# Mutations in a minibinder against an Mth938-like domain-containing protein

The target, an Mth938-like domain-containing protein from Pseudomonadota: MQLTEQRNEQQLFVRKADATNVVVIDRAFTTSLLLSSSEAVTDFPPRTVDQLDATAIDTILALKPEVVLLGTGMRAVFPAQAVLGEFLRRGIGLETMDNAAAARTFNVLAGEGRRVVAVFLLPG

The starting minibinder, 64 residues long: GLPVIDADIIKSGDKYILFFEDQDGEFRLFTLPTSEVSDEDVPDGYREYYRENEGFDLRARLLN

Backbone model:
């Protein structure tokens, strides 16, 4: 029986995540970021869910996800109906959870080749 | 045995995916071919993450 740890040099993987810190491969982040299998976007101003505006949504959707994982820090903080409506209008899945859950779910989905974007809201 | 602490195990096609947070807080992800494991060795209550050849239903996974 062989147990193989999944490592893919062409794919970003979250090593740690909590309410204040996300570690992707060897890089640590304390300000909000968007993460796909191939890029990390660090110029993302929202720090809290109530700061998700039309510009933020456009930035997320520019990465062309089929599903977005919204990591809202220590616990799930659900976005306003207007935000949910915009994702629904575009046919893009939006799932809200704490940052650690978003990281774990991202690792599985990206590792299986899905077009996922994780949003990590961080206070730094 | 598997190095498992509070882990989830899911089936994806011809492999099991095991994922957990280790004692250092690091997220780990391992795979194991289903051809190398008898059904008797699969823990009760594992969640099927993928249907064979159909991919992943994220909404069903996250809501359960």
């Amino acid at each position: 029986m062989q147990l193989t740890e999944q490592r893919n040099e062409q794919q970003l993987f979250v090593r740690k995540a909590d309410a204040t810190n996300v570690v992707v491969i060897d890089r640590a982040f304390t300000t909000s970021l968007l993460l796909s299998s191939s890029e990390a976007v660090t110029d993302f101003p929202p720090r809290t869910v109530d700061q998700l505006d039309a510009t933020a949504i456009d930035t997320i959707l520019a990465l062309k996800p089929e599903v977005v994982l919204l990591g809202t820090g220590m616990r799930a903080v659900f976005p306003a109906q207007a935000v949910l409506g915009e994702f629904l209008r575009r046919g893009i899945g939006l799932e809200t959870m704490d940052n650690a859950a978003a990281a774990r779910t991202f690792n599985v989905l990206a590792g299986e080749g899905r077009r996922v974007v994780a949003v990590f809201l961080l206070p730094g | 045995g598997l190095p498992v602490i509070d882990a989830d195990i899911i089936k994806s096609g011809d492999k099991y995916i095991l994922f957990f947070e280790d004692q250092d807080g690091e997220f780990r992800l391992f795979t194991l071919p289903t051809s190398e494991v008898s059904d008797e060795d699969v823990p009760d209550g594992y969640r099927e993450y993928y249907r064979e050849n159909e991919g992943f239903d994220l909404r069903a996974r996250l809501l359960n």

The site combines the target's N-terminal loop (Met1 to Arg7), a stretch running from loop into strand (Phe13 to Ala17), and a helical surface that includes Ala100, Ala103, Arg104, Asn107, Val108 and Glu112. The binder's third strand forms backbone hydrogen bonds with target Thr4, Gln6 and Arg15.

All structures and binding effects described here come from computation, and none is an experimental measurement. Each variant is made from and compared with the reference, the best design so far, which at first is the starting sequence.

## D24E/F27M

D24E/F27M is predicted to bind worse. In the reference, the backbone of binder loop residue Asp24 hydrogen-bonds to target Lys16, while Phe27, on the third strand, nestles between the target's Val14 to Ala17 stretch and its helical surface. Flexible methionine may fill that space less well than a ring, but the variant cannot be placed reliably on the target, and neither mutation is tested alone.

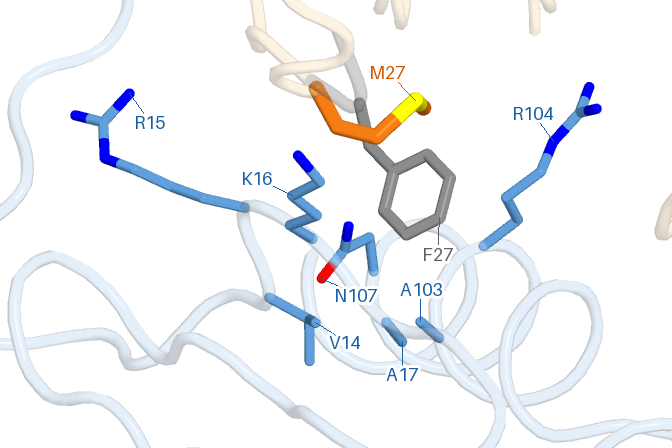
F27M, with the old side chain in gray, the new in orange, and target residues including Val14 to Ala17 and Arg104 in blue. Each close-up shows one of several predicted models, with close polar atoms joined by dashes; the text follows the consensus of the predictions, so the two can differ.

## E36L

Predicted affinity decreases with E36L. Binder Glu36, in a loop, lies against target Met1 and hydrogen-bonds to the backbone of target Gln2. A leucine side chain cannot make that bond, which may explain the loss, although the variant's binding geometry is uncertain.

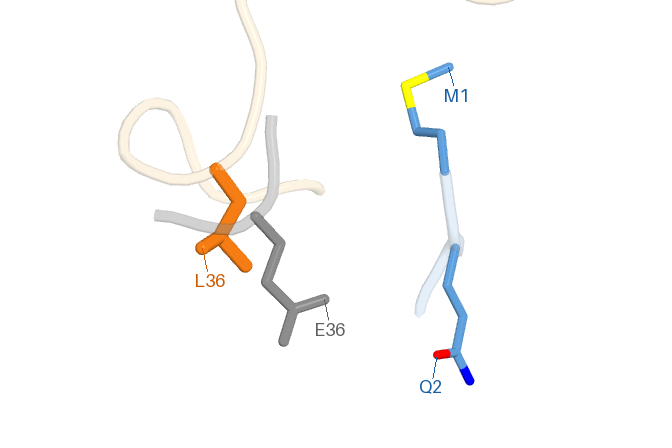
E36L beside target Met1 and Gln2.

## R28S

R28S is computed to be unfavorable. Arg28, on the binder's third strand, forms a salt bridge with target Glu5. No dependable complex emerges for the variant, but short, neutral serine presumably gives up this charge pairing. The starting design remains the reference.

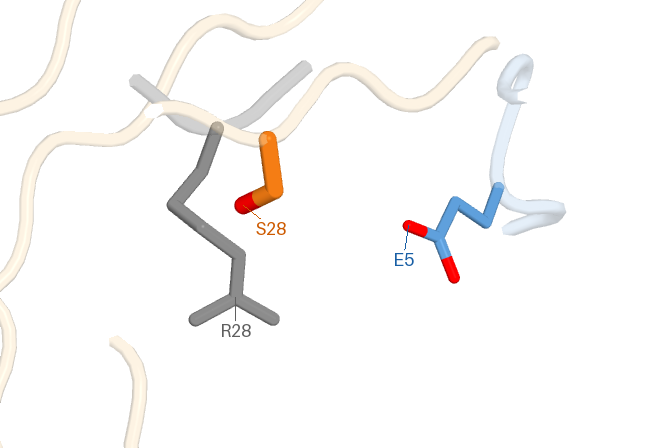
R28S with target Glu5.

## F56D

With F56D, predicted affinity increases greatly, and the variant becomes the reference. Binder loop residue Phe56 rests on target Leu109 and Arg114, whereas aspartate makes no lasting contact. The binder shifts: its Asp8 gains a salt bridge with target Arg104, its Phe19 backbone hydrogen-bonds to the same arginine, and its Arg59 meets target Thr105. The benefit plausibly comes from this repositioning, since the aspartate has no partner of its own.

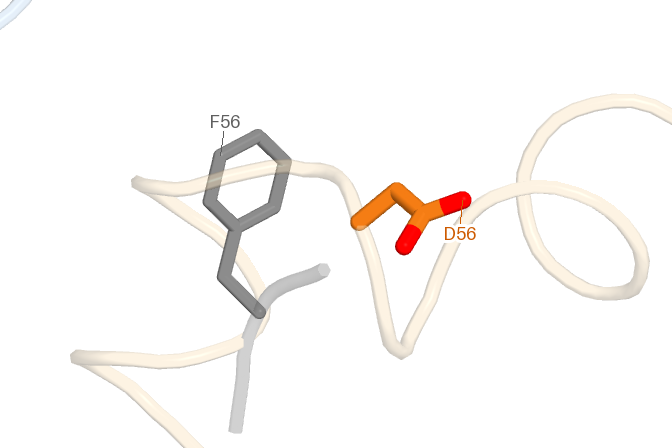
F56D, with the old binder laid onto the new pose and no target residue near enough to draw.

## F27Y/F30R/R61M

The predicted effect of F27Y/F30R/R61M is strongly negative. Tyrosine adds a hydroxyl to the closely surrounded binder Phe27. Arginine puts a charge where binder Phe30 covers target Leu3, Thr4 and Glu5, and methionine removes the charge that pairs Arg61, on the binder's fourth strand, with target Glu95. Any of these could contribute, and there is no trustworthy model of the complex to distinguish them.

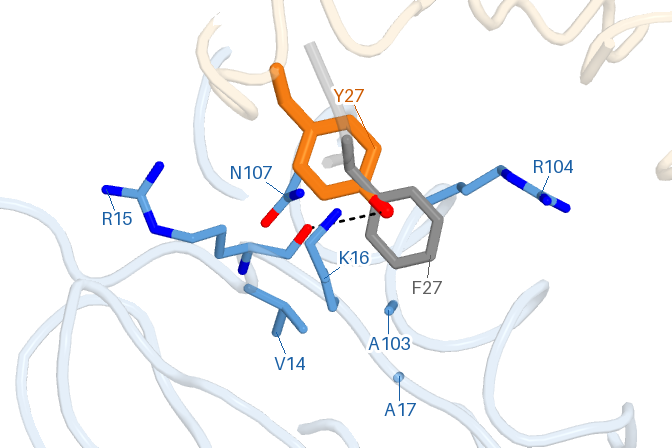
F27Y among target Val14 to Ala17, Ala103, Arg104 and Asn107.

## F19A

F19A leaves predicted affinity about the same, so the reference is kept. On the binder's second strand, Phe19 contacts target Arg104 and Val108 and hydrogen-bonds to that arginine through its backbone. Alanine only grazes Val108. The ring therefore appears dispensable in this setting, despite its place in the interface.

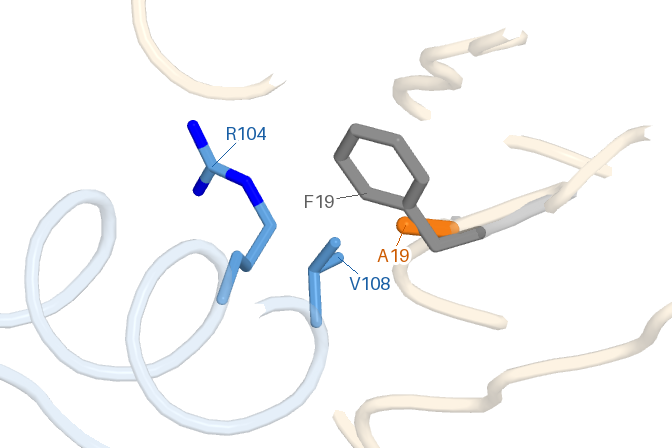
F19A next to target Arg104 and Val108.

## F19T/G45A

F19T/G45A is predicted to bind worse. Binder Thr19 only brushes target Arg104 and Val108, while Ala45, in the binder's helix, reaches target Met1 where glycine has no steady contact. Binder Ile10 and Tyr49 gain contacts with target Val108 and Leu3, respectively, but the fourth strand loses packing against target Glu95, Thr105 and Leu109. This mixed exchange does not show which mutation is responsible.

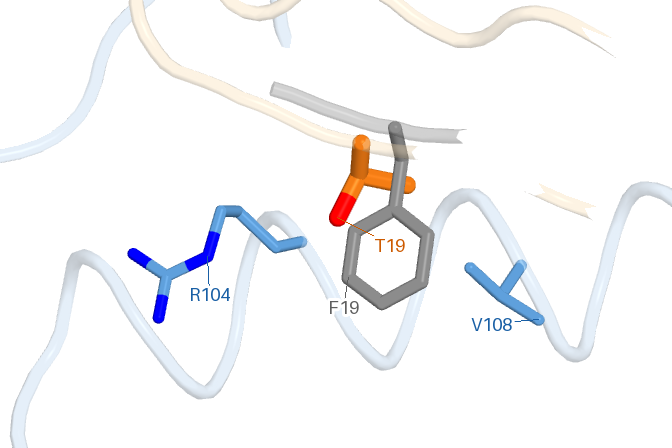
F19T facing target Arg104 and Val108.

## Y50F

The predicted effect of Y50F is roughly neutral, and the mutation is not kept. Neither tyrosine nor phenylalanine at this position in the binder's helix touches the target consistently, which fits the hydroxyl mattering little in this pose.

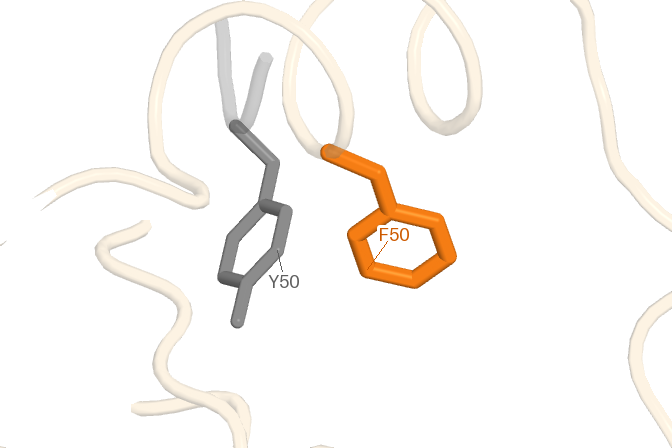
Y50F, with the old binder overlaid on the new pose and no target residue within drawing range.

## F19T/Y50F/D56F

F19T/Y50F/D56F is computed to be favorable and becomes the reference. Binder Thr19 keeps the backbone hydrogen bond to target Arg104 but lacks the ring's packing. Binder Phe50 lightly touches target Leu3, and its helix neighbors Tyr46 and Tyr49 now settle against that leucine too. Contacts from binder Lys15, Phe30 and Leu58 to target Glu112, Thr4 and Glu95, respectively, are lost.

The restored binder Phe56 stays clear of the target, so aspartate itself seems unnecessary there. Better burial of target Leu3 may explain the gain, though no single mutation can take the credit.

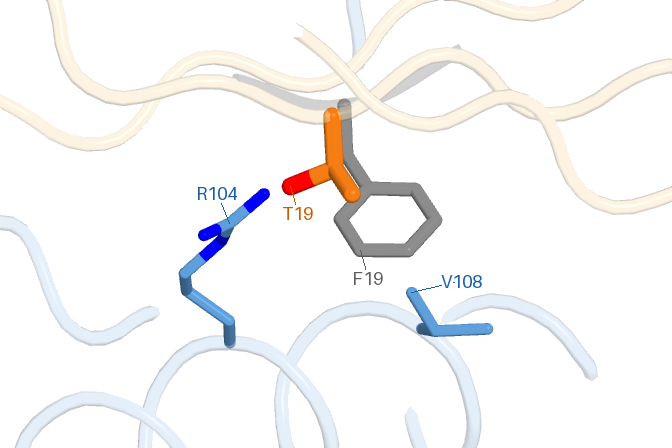
F19T with target Arg104 and Val108.

## Y49R

Predicted affinity decreases sharply with Y49R. Tyr49 in the binder's helix lies against target Met1 and Leu3, while arginine holds neither, and binder Tyr46 also loses Leu3. Among other changes, the salt bridge from binder Lys15 to target Glu112 returns without making up the loss. These nonpolar target side chains probably suit an aromatic ring better than a charged group.

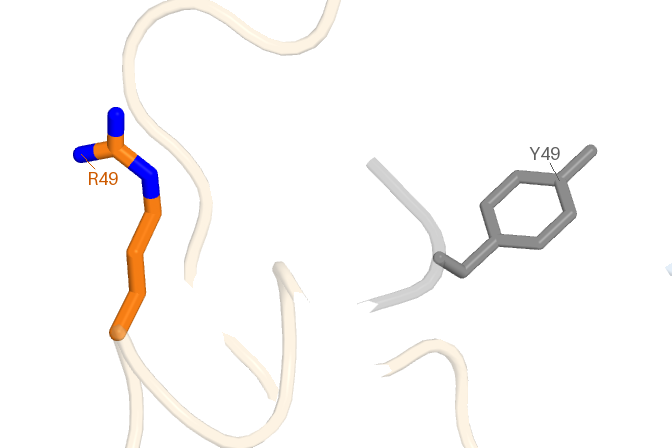
Y49R, with the old binder superimposed on the new pose and no target residue close enough to show.

## R28H

R28H is predicted to bind much worse. The salt bridge from binder Arg28 to target Glu5 disappears, and histidine finds no steady partner. Elsewhere, binder Thr19 loses its hydrogen bond to target Arg104, while binder Lys15 and Phe30 regain contacts. Like serine, histidine is shorter than arginine and is usually uncharged, suggesting that this position needs reach and positive charge.

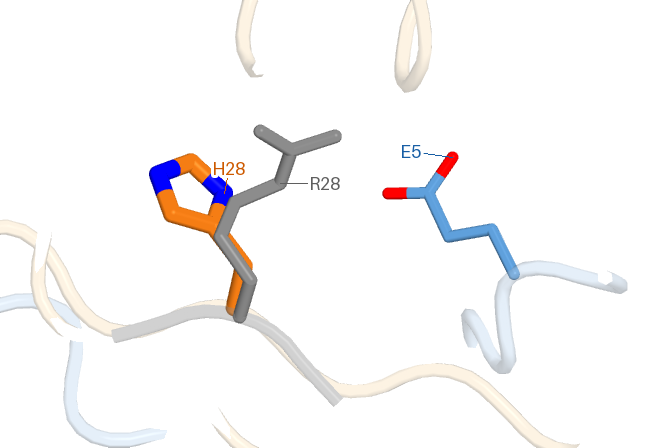
R28H opposite target Glu5.

## D8R/R28K/L29N

D8R/R28K/L29N is computed to be highly unfavorable. Arginine at binder position 8 would face target Arg104 with a like charge, and lysine at 28 keeps the charge that pairs with target Glu5 but shortens its reach. Polar asparagine replaces binder Leu29, which sits among target Gln6, Phe13, Asn107 and Val108. The variant has no reliable placement, so all of these remain possible causes.

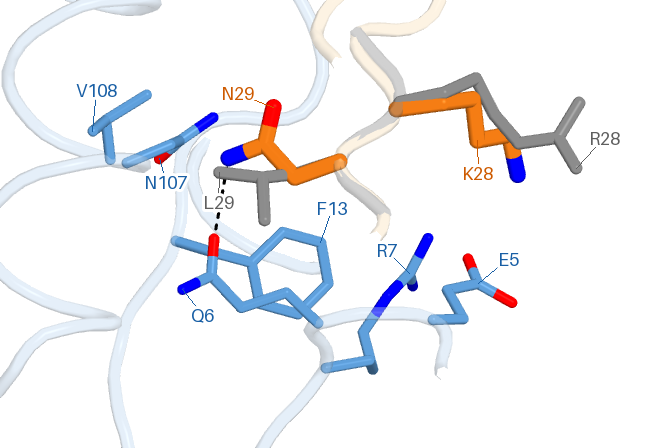
L29N and R28K with target Glu5 to Arg7, Phe13, Asn107 and Val108.

## F27V/E36S

For F27V/E36S, the predicted effect is strongly negative. Binder Val27 preserves the backbone pairing with target Arg15 and still touches Arg104, but no longer reaches target Val14, Lys16, Ala17, Ala100 or Ala103. Binder Ser36 gives up only faint contacts with target Met1 and Gln2, and the salt bridge from binder Asp8 to target Arg104 also breaks. An underfilled pocket at position 27 is a likely explanation, although that mutation is not isolated.

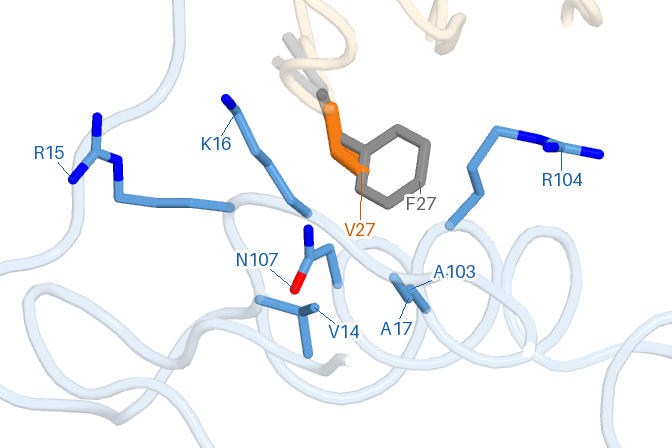
F27V amid target Val14 to Ala17, Ala103, Arg104 and Asn107.

## D8L

D8L is predicted to bind about as well as the reference, which stays in place. On the binder's first strand, the salt bridge from Asp8 to target Arg104 gives way to a glancing leucine contact. This charge pair seems to contribute little overall, perhaps because water competes effectively for both charges.

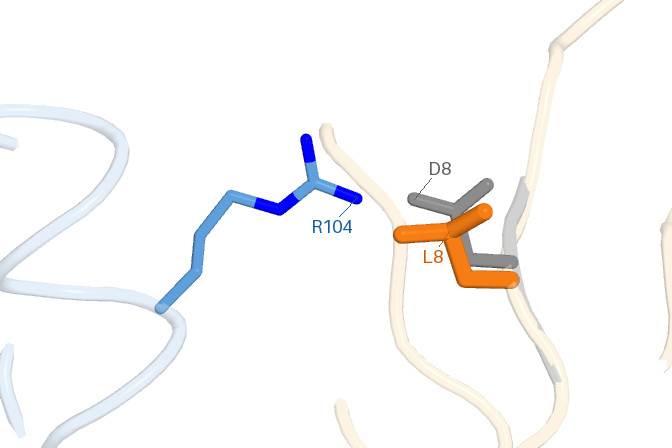
D8L near target Arg104.

## T19F/Y46L

Predicted affinity increases with T19F/Y46L, and both mutations are carried forward. Binder Phe19 leans on target Val108 as binder Ile10 loses its packing there, and the backbone hydrogen bond to target Arg104 is lost. In the binder's helix, Leu46 meets both Met1 and Leu3 of the target, where tyrosine meets only Leu3. Binder Arg28 now also lies along target Glu5, though near the like charge of target Arg7. A better nonpolar fit at either mutated position could account for the gain.

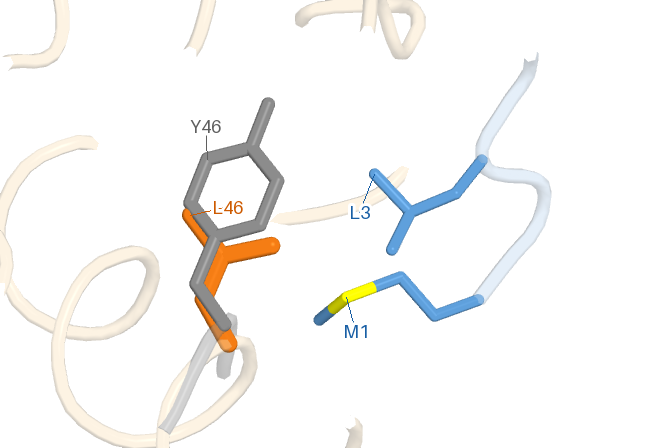
Y46L alongside target Met1 and Leu3.

## D8E/F27E/F30K

D8E/F27E/F30K is predicted to bind far worse. Binder position 8 keeps its negative charge, but both third-strand rings become charged side chains: one beside target Val14, Ala100 and Ala103, the other over target Leu3. Burying charges against such nonpolar surfaces is generally costly. That is a plausible cause here, although the variant's bound arrangement is unresolved.

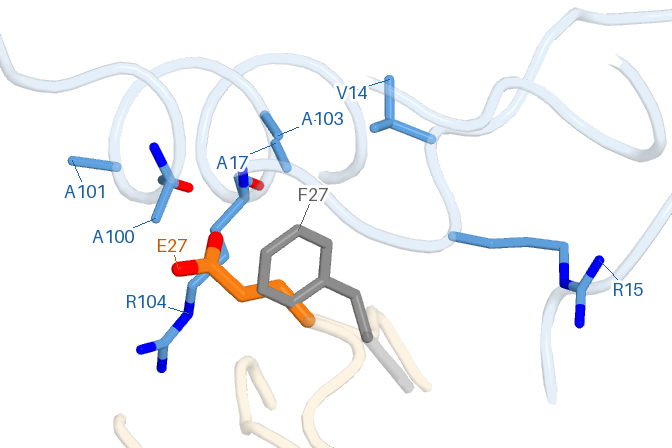
F27E, with the variant laid onto the earlier design's pose, near target residues including Val14, Arg15, Ala100 and Arg104.

## I10V/I17Q/Y49R

I10V/I17Q/Y49R is computed to be very unfavorable. Binder position 10 trades a faint contact with target Val108 for one with Glu112, and second-strand position 17 leaves both for target Gly111. Binder Arg49 keeps contact with target Leu3 and hydrogen-bonds to the backbone of Met1. Meanwhile, binder Asp8, Ser12 and Asp24 lose their polar links to target Arg104, Glu112 and Lys16, respectively. Y49R alone is damaging in an earlier reference and may contribute here, as may the loss of isoleucine against target Val108.

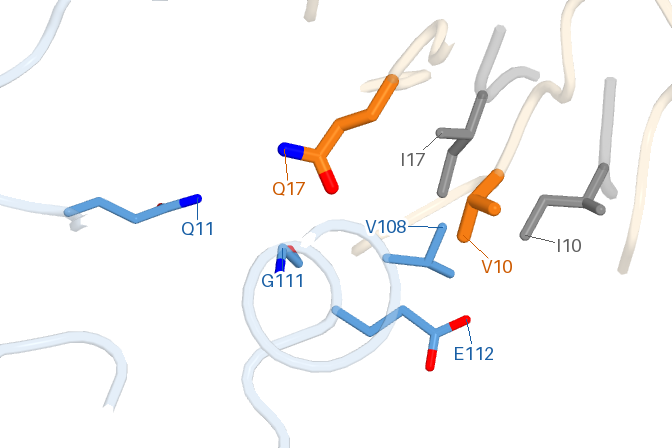
I17Q and I10V with target Gln11, Val108, Gly111 and Glu112.

## The resulting design: Y46L/Y50F

The best design overall is the T19F/Y46L variant: GLPVIDADIIKSGDKYILFFEDQDGEFRLFTLPTSEVSDEDVPDGLREYFRENEGFDLRARLLN

It is predicted to bind far better than the start, and its interface is modelled with confidence. It descends through F56D, F19T/Y50F/D56F and T19F/Y46L. Because binder positions 19 and 56 both return to phenylalanine, the net change is only Y46L/Y50F, a pair of helix mutations that both contact target Leu3.

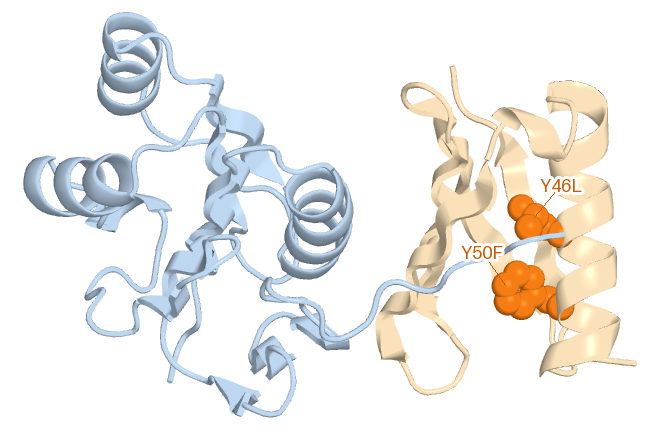
The whole final complex, with the target in pale blue, the binder in pale orange and side chains that differ from the start as orange spheres.

## What this target wants from a binder

The predictions favor a binder strand that pairs its backbone with target Thr4, Gln6 and Arg15. Along it, they favor phenylalanine at 27 to fill the pocket beside target Val14 and Ala103, and arginine at 28 to reach target Glu5. Binder Leu29 and Phe30 add nonpolar packing, though they, like Phe27, are changed only alongside other residues.

The predictions also favor nonpolar cover for target Met1 and Leu3, supplied by binder Leu46, Tyr49 and Phe50. Binder Ile17 and Phe19 cover target Val108, although position 19 tolerates alanine where tested, just as position 8 tolerates leucine.

The binder changes to avoid, on these predictions, are short, neutral side chains at 28, arginine at 49 and, at least in the starting design, leucine at 36. With less certainty, the same goes for replacing Phe27 or putting polar or charged side chains at 17, 29 and 30.